The binder in this run covered a mostly helical surface of an HTH hxlR-type domain-containing protein from Methanobacteriaceae. Two phenylalanines formed a hydrophobic patch there, with charged and polar residues around it. The starting design was a 64-residue minibinder that laid two helices across this surface.

Target sequence: MDNLDKKVVECPVNLAVNLINKKWTIQILRDIFFGKTHFNEFKENKSVSNKVLSECLKEMEENRLIKKITSPDKTNTEYQLTSLGKSMNRVLYELAMFTLNNEISDKYYTEETKNDLKQSFKRTLDIK

Starting binder sequence: QRRLSRRQRREIDRAFRRARQILREARRAERRSGSASSAEAARRAERRALRIMMDAQDRNFNNL

Computed backbone of the complex, before any changes:
């Protein structure tokens, strides 16, 4: 037993899940990758209170996934991905590919639409 | 996700058709031109098309 090297050890999958396991986190990341930058854009089409959304954005900032940038005249506040947040691109891509490459998505999309989505996700998420 | 009415399905279908038209036009223009500016326009169109599709789904699926 080596107590000098003992740190909190968790499965790498669990570490990633802990960053995104809040109800809205992965959807907000998706939104930012798709070009949304403002609080009201993230709230649009979601049944979320201002308080819950604000807490989610704060936690994502504390976890270094996003950064808040306010213009000098305080009229414009944007949320942007950090370097760490940008590295979630592959995670979002693989979630979409899991669905699109399996019968789960058959009732929602034609094959033609699936192919278009695969190309769009790959390009938008900058997958090489 | 099992909550889609016929009206909601039609809305999603219209959004997907519009998004796919945007994609086809942008990809065709990129192939014909081959320029860096047409490639950048195609990337913007891809992002816009994804937003159109995902927004329509979000509006019509219960997110809570």
């Amino acid at each position: 037993m080596d107590n000098l090297d003992k740190k909190v050890v968790e499965c790498p999958v669990n570490l990633a899940v802990n960053l995104i396991n809040k109800k809205w986190t992965i959807q907000i990341l998706r939104d930012i990758f798709f070009g949304k930058t403002h609080f009201n854009e993230f709230k649009e089409n979601k049944s979320v209170s201002n308080k819950v959304l604000s807490e989610c954005l704060k936690e994502m900032e504390e976890n270094r996934l996003i950064k808040k940038i306010t213009s000098p005249d305080k009229t414009n506040t944007e949320y942007q991905l950090t370097s760490l947040g940008k590295s979630m691109n592959r995670v979002l891509y693989e979630l979409a590919m899991f669905t699109l490459n399996n019968e789960i998505s058959d009732k929602y999309y034609t094959e033609e639409t699936k192919n278009d989505l695969k190309q769009s996700f790959k390009r938008t998420l900058d997958i090489k | 996700q099992r909550r889609l009415s016929r009206r909601q399905r039609r809305e999603i279908d219209r959004a997907f058709r519009r998004a796919r038209q945007i994609l086809r036009e942008a990809r065709r223009a990129e192939r014909r031109s081959g320029s860096a500016s047409s490639a950048e326009a195609a990337r913007r169109a891809e992002r816009r098309a994804l937003r159109i599709m995902m927004d329509a789904q979000d509006r019509n699926f219960n997110n809570l």

Every structure and binding effect described here was computed, and none was measured at the bench. A script chose the substitutions, always in the binder, and built each mutant on the running best.

The first mutant combined R20L and M54F. On the first helix, R20 had formed salt bridges with target E112 and D116, while M54 on the second lay against target F34. Computed binding went up, and this became the running best. L20 rested on target T113, and F54 reached target R30, F34 and F121. The ring probably covered the hydrophobic patch more fully, though either substitution could have helped.

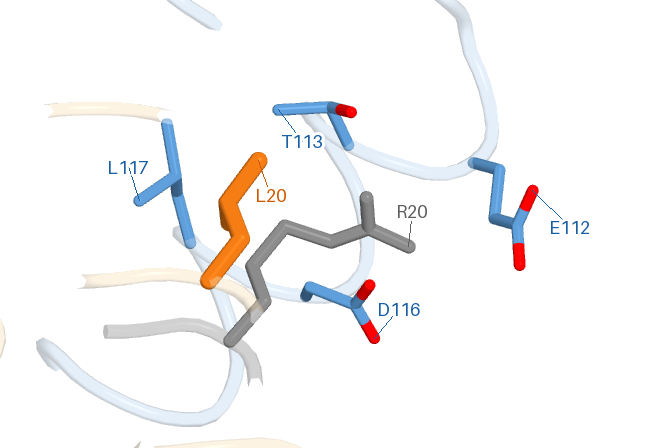
R20L near target E112, T113 and D116, with the old side chain gray, the new one orange and target residues blue. Throughout, dashed lines are the polar contacts of just the one model drawn; the text counts only contacts that most of the models share.

Next came E46W and L50Y. E46 had paired with target R123, and L50 had nestled among target F34, S120, F121 and T124. The pair was predicted to be highly deleterious. No reliable binding arrangement emerged, perhaps because two large rings could not fit there.

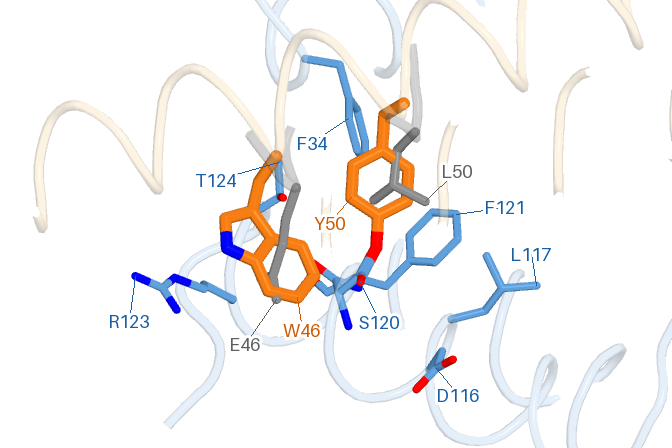
L50Y and E46W with target F34, S120, F121 and R123.

L20N, R24T and D58T replaced a contact with target T113 and salt bridges to target D116 and R30, respectively. Predicted binding was sharply reduced. N20 and T24 found no lasting partners, while T58 hydrogen-bonded to target R30, probably a poor exchange for two charge pairs.

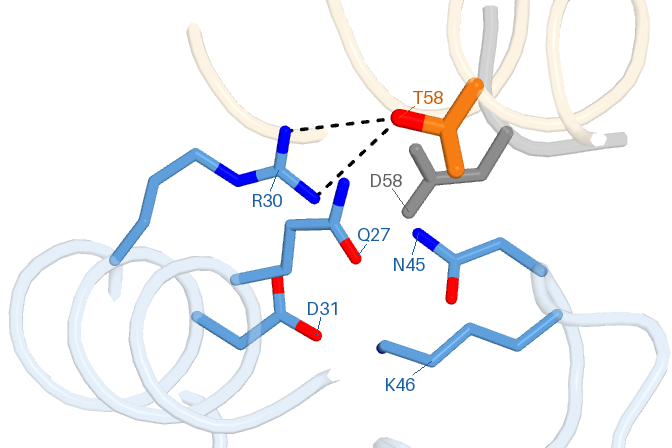
D58T beside target R30, D31 and N45.

F16H and R59K altered a ring touching target Y109 and an arginine hydrogen-bonded to target N45. They were predicted to be neutral, and the running best stayed. H16 touched target Y109 and T113, and K59 still leaned on target N45, so similar side chains seemed to do similar work.

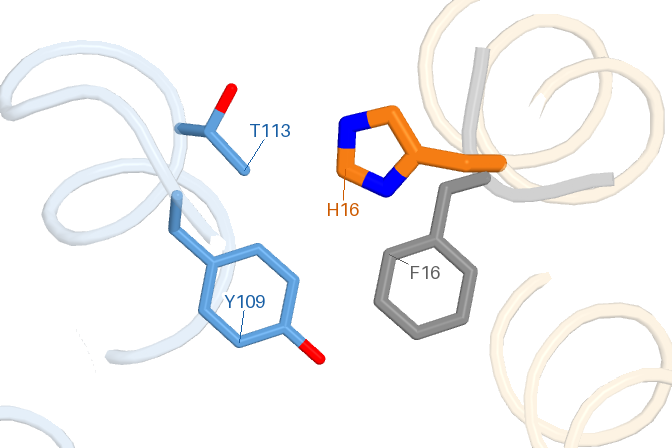
F16H beside target Y109 and T113.

R27V removed an arginine that engaged target D116, Q119 and S120, while L50R replaced the leucine on the hydrophobic patch. Computed binding went down steeply, and the binder could not be placed with confidence. Burying a charge among phenylalanines was probably costly, as was giving up R27's polar network.

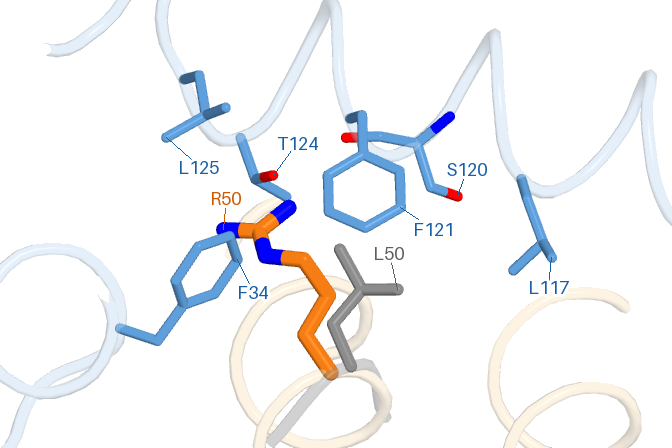
L50R, laid onto the earlier design's pose, with target F34 and F121.

F54W, D58Y and R59L changed three second-helix residues, which had engaged the target's hydrophobic patch, R30 and N45, respectively. This mutant badly underperformed in silico and yielded no trustworthy complex. Added bulk and lost polar bonds were both plausible causes.

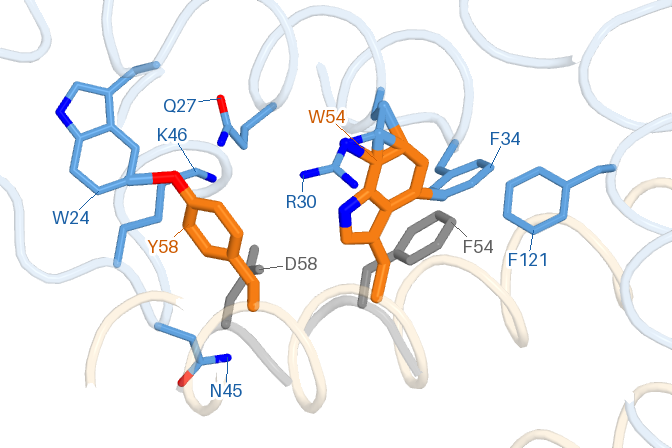
D58Y and F54W with target R30, F34, N45 and F121.

R43I and R51Q followed. R43 had touched target R123 and paired with target D126, while R51 had contacted target F34, G35 and K36. Predicted binding was improved, and both were carried forward. I43 still lay against target R123, and Q51 kept target K36 while hydrogen-bonding to target D31. Each substitution removed a positive charge from beside a positive target residue, which may have eased repulsion.

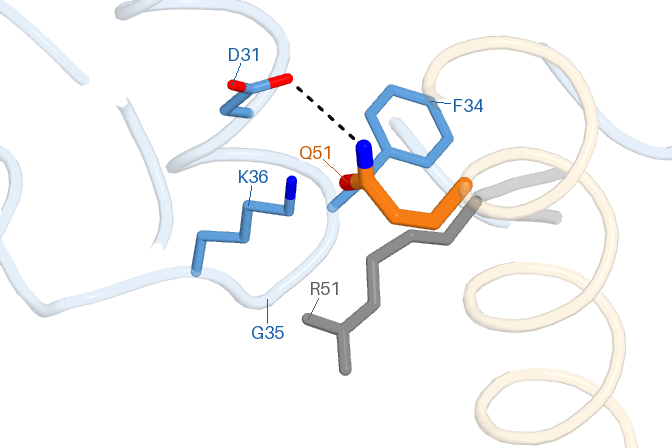
R51Q among target D31, F34, G35 and K36.

Q51D changed that new glutamine, and D58F replaced an aspartate then paired with target R30 and K46. The combination was predicted to be severely damaging. D51 gained a salt bridge to target K36 but sat near the negative target D31, and F58 touched target W24, Q27 and K46. The new packing apparently could not offset repulsion and lost charge pairs.

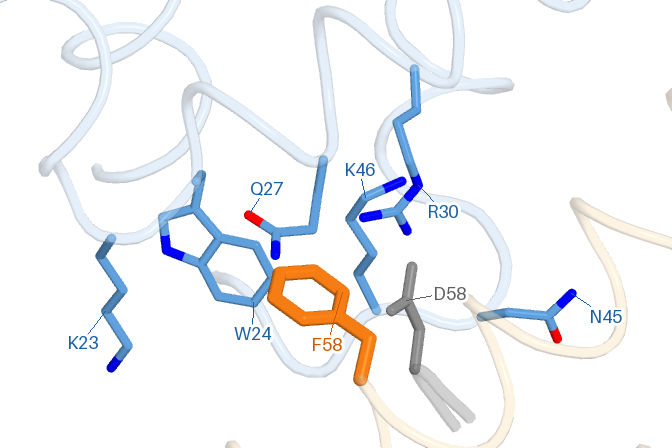
D58F with target W24, Q27, R30 and K46.

Of the residues changed by Q1S, A19G and L23I, only L23 had a regular partner, target S120. Predicted binding was essentially unchanged, and the mutant was set aside. I23 only grazed that serine, and S1 and G19 made no stable contacts, suggesting that these positions contributed little.

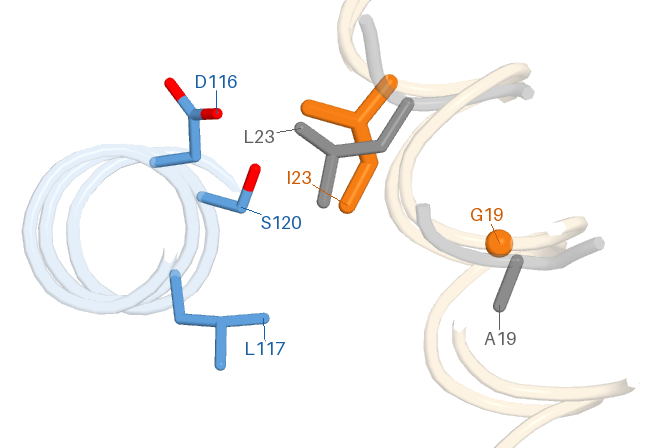
L23I and A19G near target D116, L117 and S120.

A39T and I43P both lay near target R123, which A39 had brushed and I43 had pressed against. Computed binding went down. P43 kept its contact and T39 had none, while binder R47 lost a hydrogen bond to the backbone of target T124. Proline may have distorted the second helix.

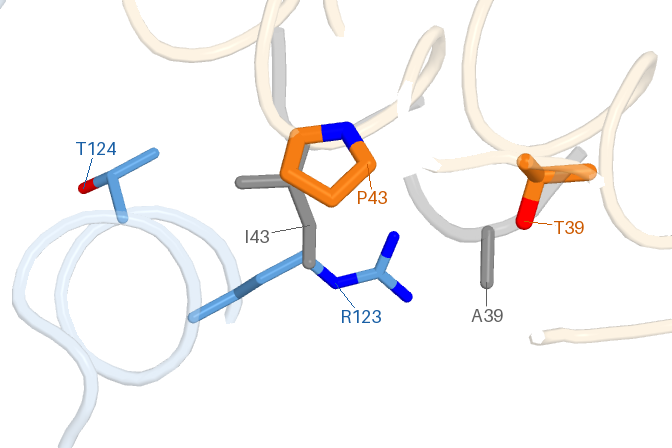
I43P and A39T near target R123 and T124.

F16P, E46G and D58P replaced the ring on target Y109, the partner of target R123, and the partner of target R30 and K46. Predicted binding was greatly reduced, with no dependable placement of the binder. Proline and glycine both tend to destabilize helices, so the fold may have suffered along with the salt bridges.

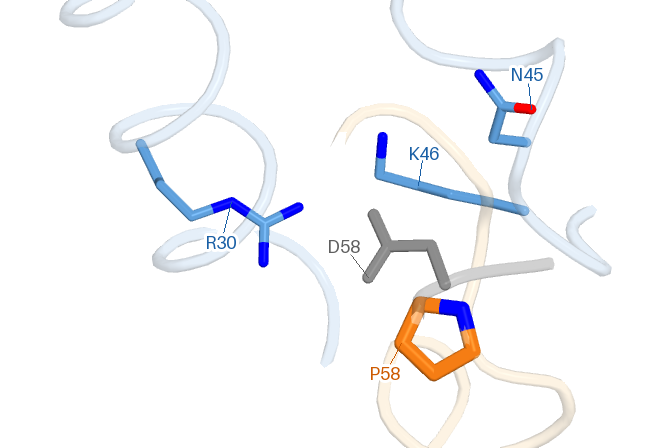
D58P, laid onto the earlier design's pose, with target R30, N45 and K46.

L20W enlarged the residue on target T113, and F54D replaced the ring touching target R30, F34 and F121. In silico, the mutant underperformed by a wide margin, and its position on the target was uncertain. A short acid probably suited the hydrophobic patch poorly, though the tryptophan could also have interfered.

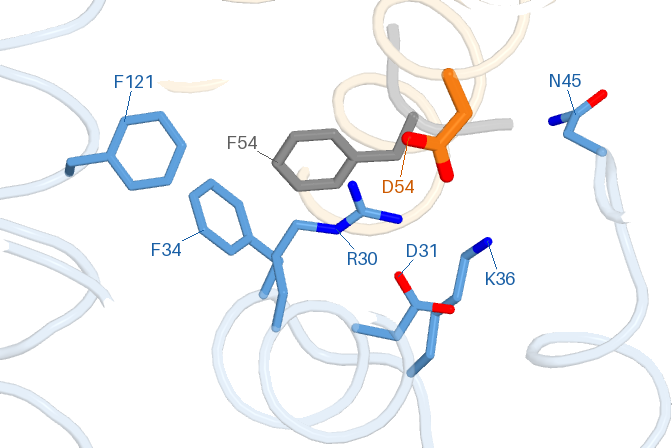
F54D with target R30, D31, F34 and F121.

E30D shortened the acid paired with target R123, while D58N neutralized the one paired with target R30 and K46. Together they were predicted to be strongly deleterious. D30 kept its salt bridge, but N58 made only a hydrogen bond to target R30. That pointed toward the missing charge, although binder R27 and I43 also lost contacts.

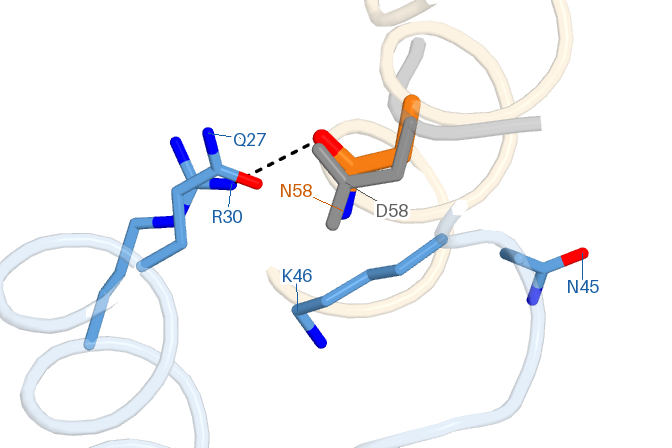
D58N near target R30, N45 and K46.

L23Y and L50T replaced two leucines, one on target S120 and one on the hydrophobic patch. Computed binding went far down. Y23 had no consistent partner, and T50 touched target F34 and hydrogen-bonded to target S120 but no longer reached target F121 or T124. Threonine was probably too small and polar for this spot.

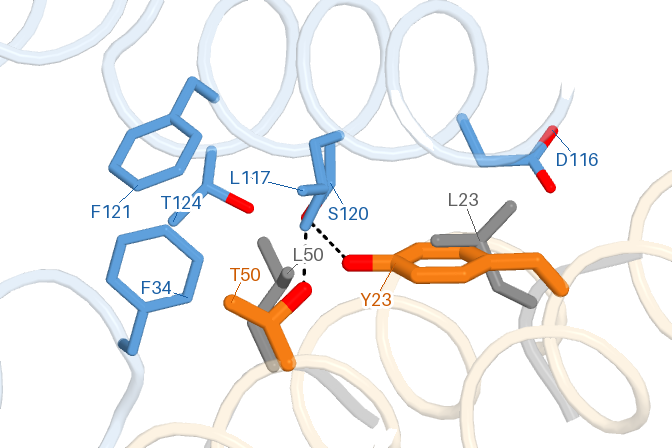
L50T and L23Y with target F34, S120, F121 and T124.

F16L, R18E and L23I all fell on the first helix, where F16 had touched target Y109, R18 had lacked a stable partner, and L23 had met target S120. The mutant outperformed the running best in silico and replaced it. L16 stayed on target Y109, E18 remained unengaged, and I23 skimmed target S120. Elsewhere, new hydrogen bonds joined binder Q57 to target Y109, and binder N62 to target Q27 and the backbone of target N45. The binder may have settled differently, but the contacts did not single out a responsible substitution.

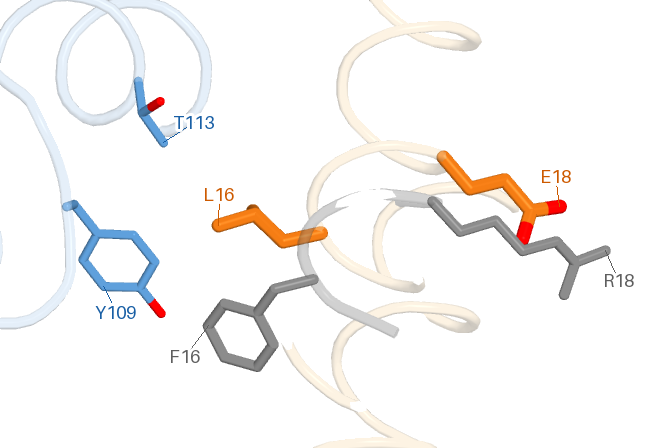
F16L and R18E with target Y109 and T113.

R27D reversed the charge of a residue bonded to target D116, Q119 and S120, and D58Q neutralized the partner of target R30. Predicted binding was heavily reduced. D27 paired with target R123 instead, and Q58 hydrogen-bonded to target Q27 and R30. These bonds were apparently worth less than the ones they replaced.

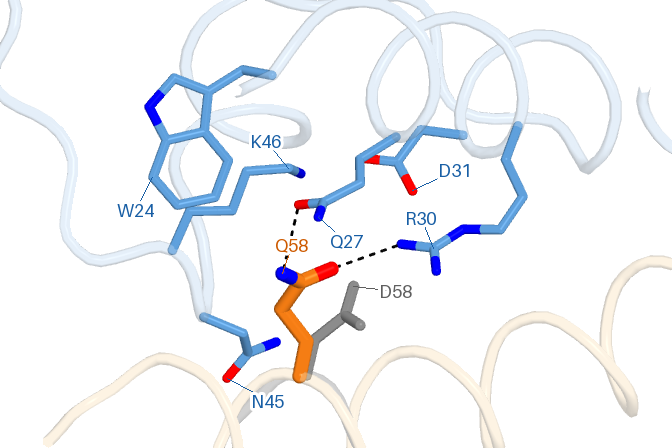
D58Q among target Q27, R30, N45 and K46.

Then came E46L and N62Q. E46 had bonded to target S120 and R123, while N62 had contacted target W24, Q27, N45 and S47. The substitutions were predicted to be very damaging. The binder shifted, and neither new residue held on to the target. Leucine could not reproduce the acid's bonds, and glutamine may have been too long for the asparagine's niche.

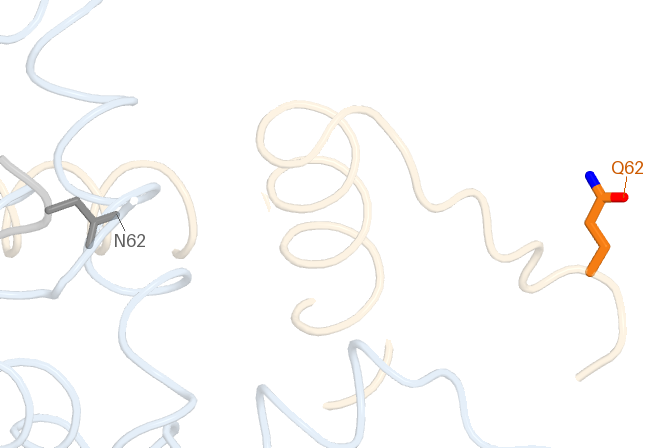
N62Q, with the old binder laid onto the new pose and no target residue near enough to draw.

L16F restored the ring beside target Y109, and F54R replaced the one on target R30, F34 and F121. Computed binding went down sharply. F16 kept its contact, but R54 left the phenylalanines and paired with target D31, close to the positive target R30, K36 and K46. Lost packing and charge repulsion were the likeliest explanation.

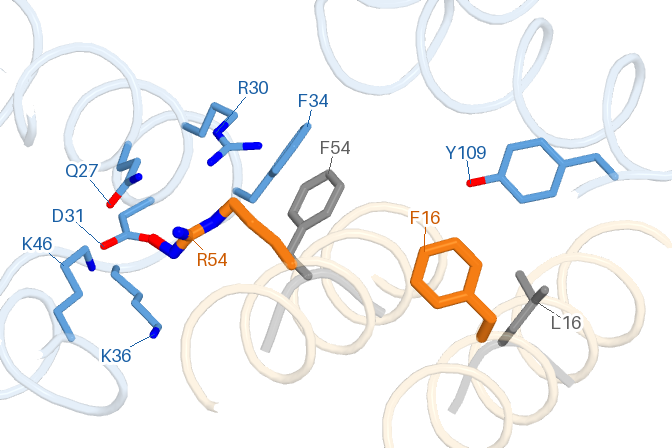
F54R and L16F with target R30, D31, F34 and Y109.

The overall best design carried F16L, R18E, R20L, L23I, R43I, R51Q and M54F. Its predicted binding was greatly improved over the start, and its interface was modelled with confidence.

Final binder sequence: QRRLSRRQRREIDRALREALQIIREARRAERRSGSASSAEAAIRAERRALQIMFDAQDRNFNNL

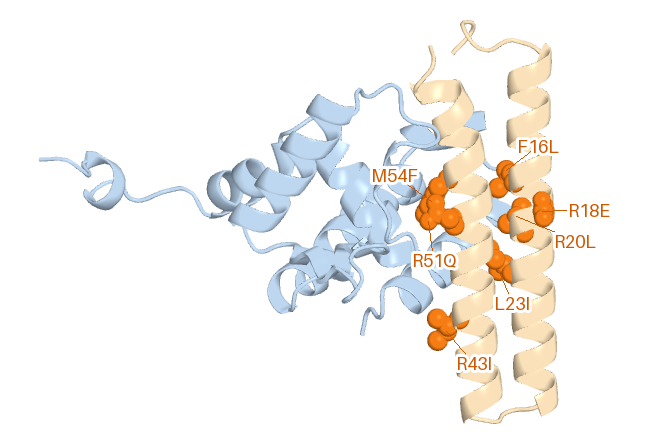
The final complex, with the target pale blue, the binder pale orange and side chains that differ from the start as orange spheres.

Because substitutions always came in groups, the preferences at single positions remained inferences. The predictions favored a hydrophobic center, with binder L50 and F54 covering target F34 and F121. Around it they favored matched charges, with binder R27 facing target D116, binder E46 facing target R123, and binder D58 facing target R30. Every mutant that replaced D58 badly underperformed in silico, even those with asparagine or glutamine there.

Toward the edges, the predictions favored medium-sized hydrophobic side chains at binder positions 16, 20 and 43, a neutral amide at 51, and asparagine at 62. They disfavored charged, polar or oversized residues in the center, the loss of the salt bridges at binder positions 27, 46 and 58, and prolines within the helices.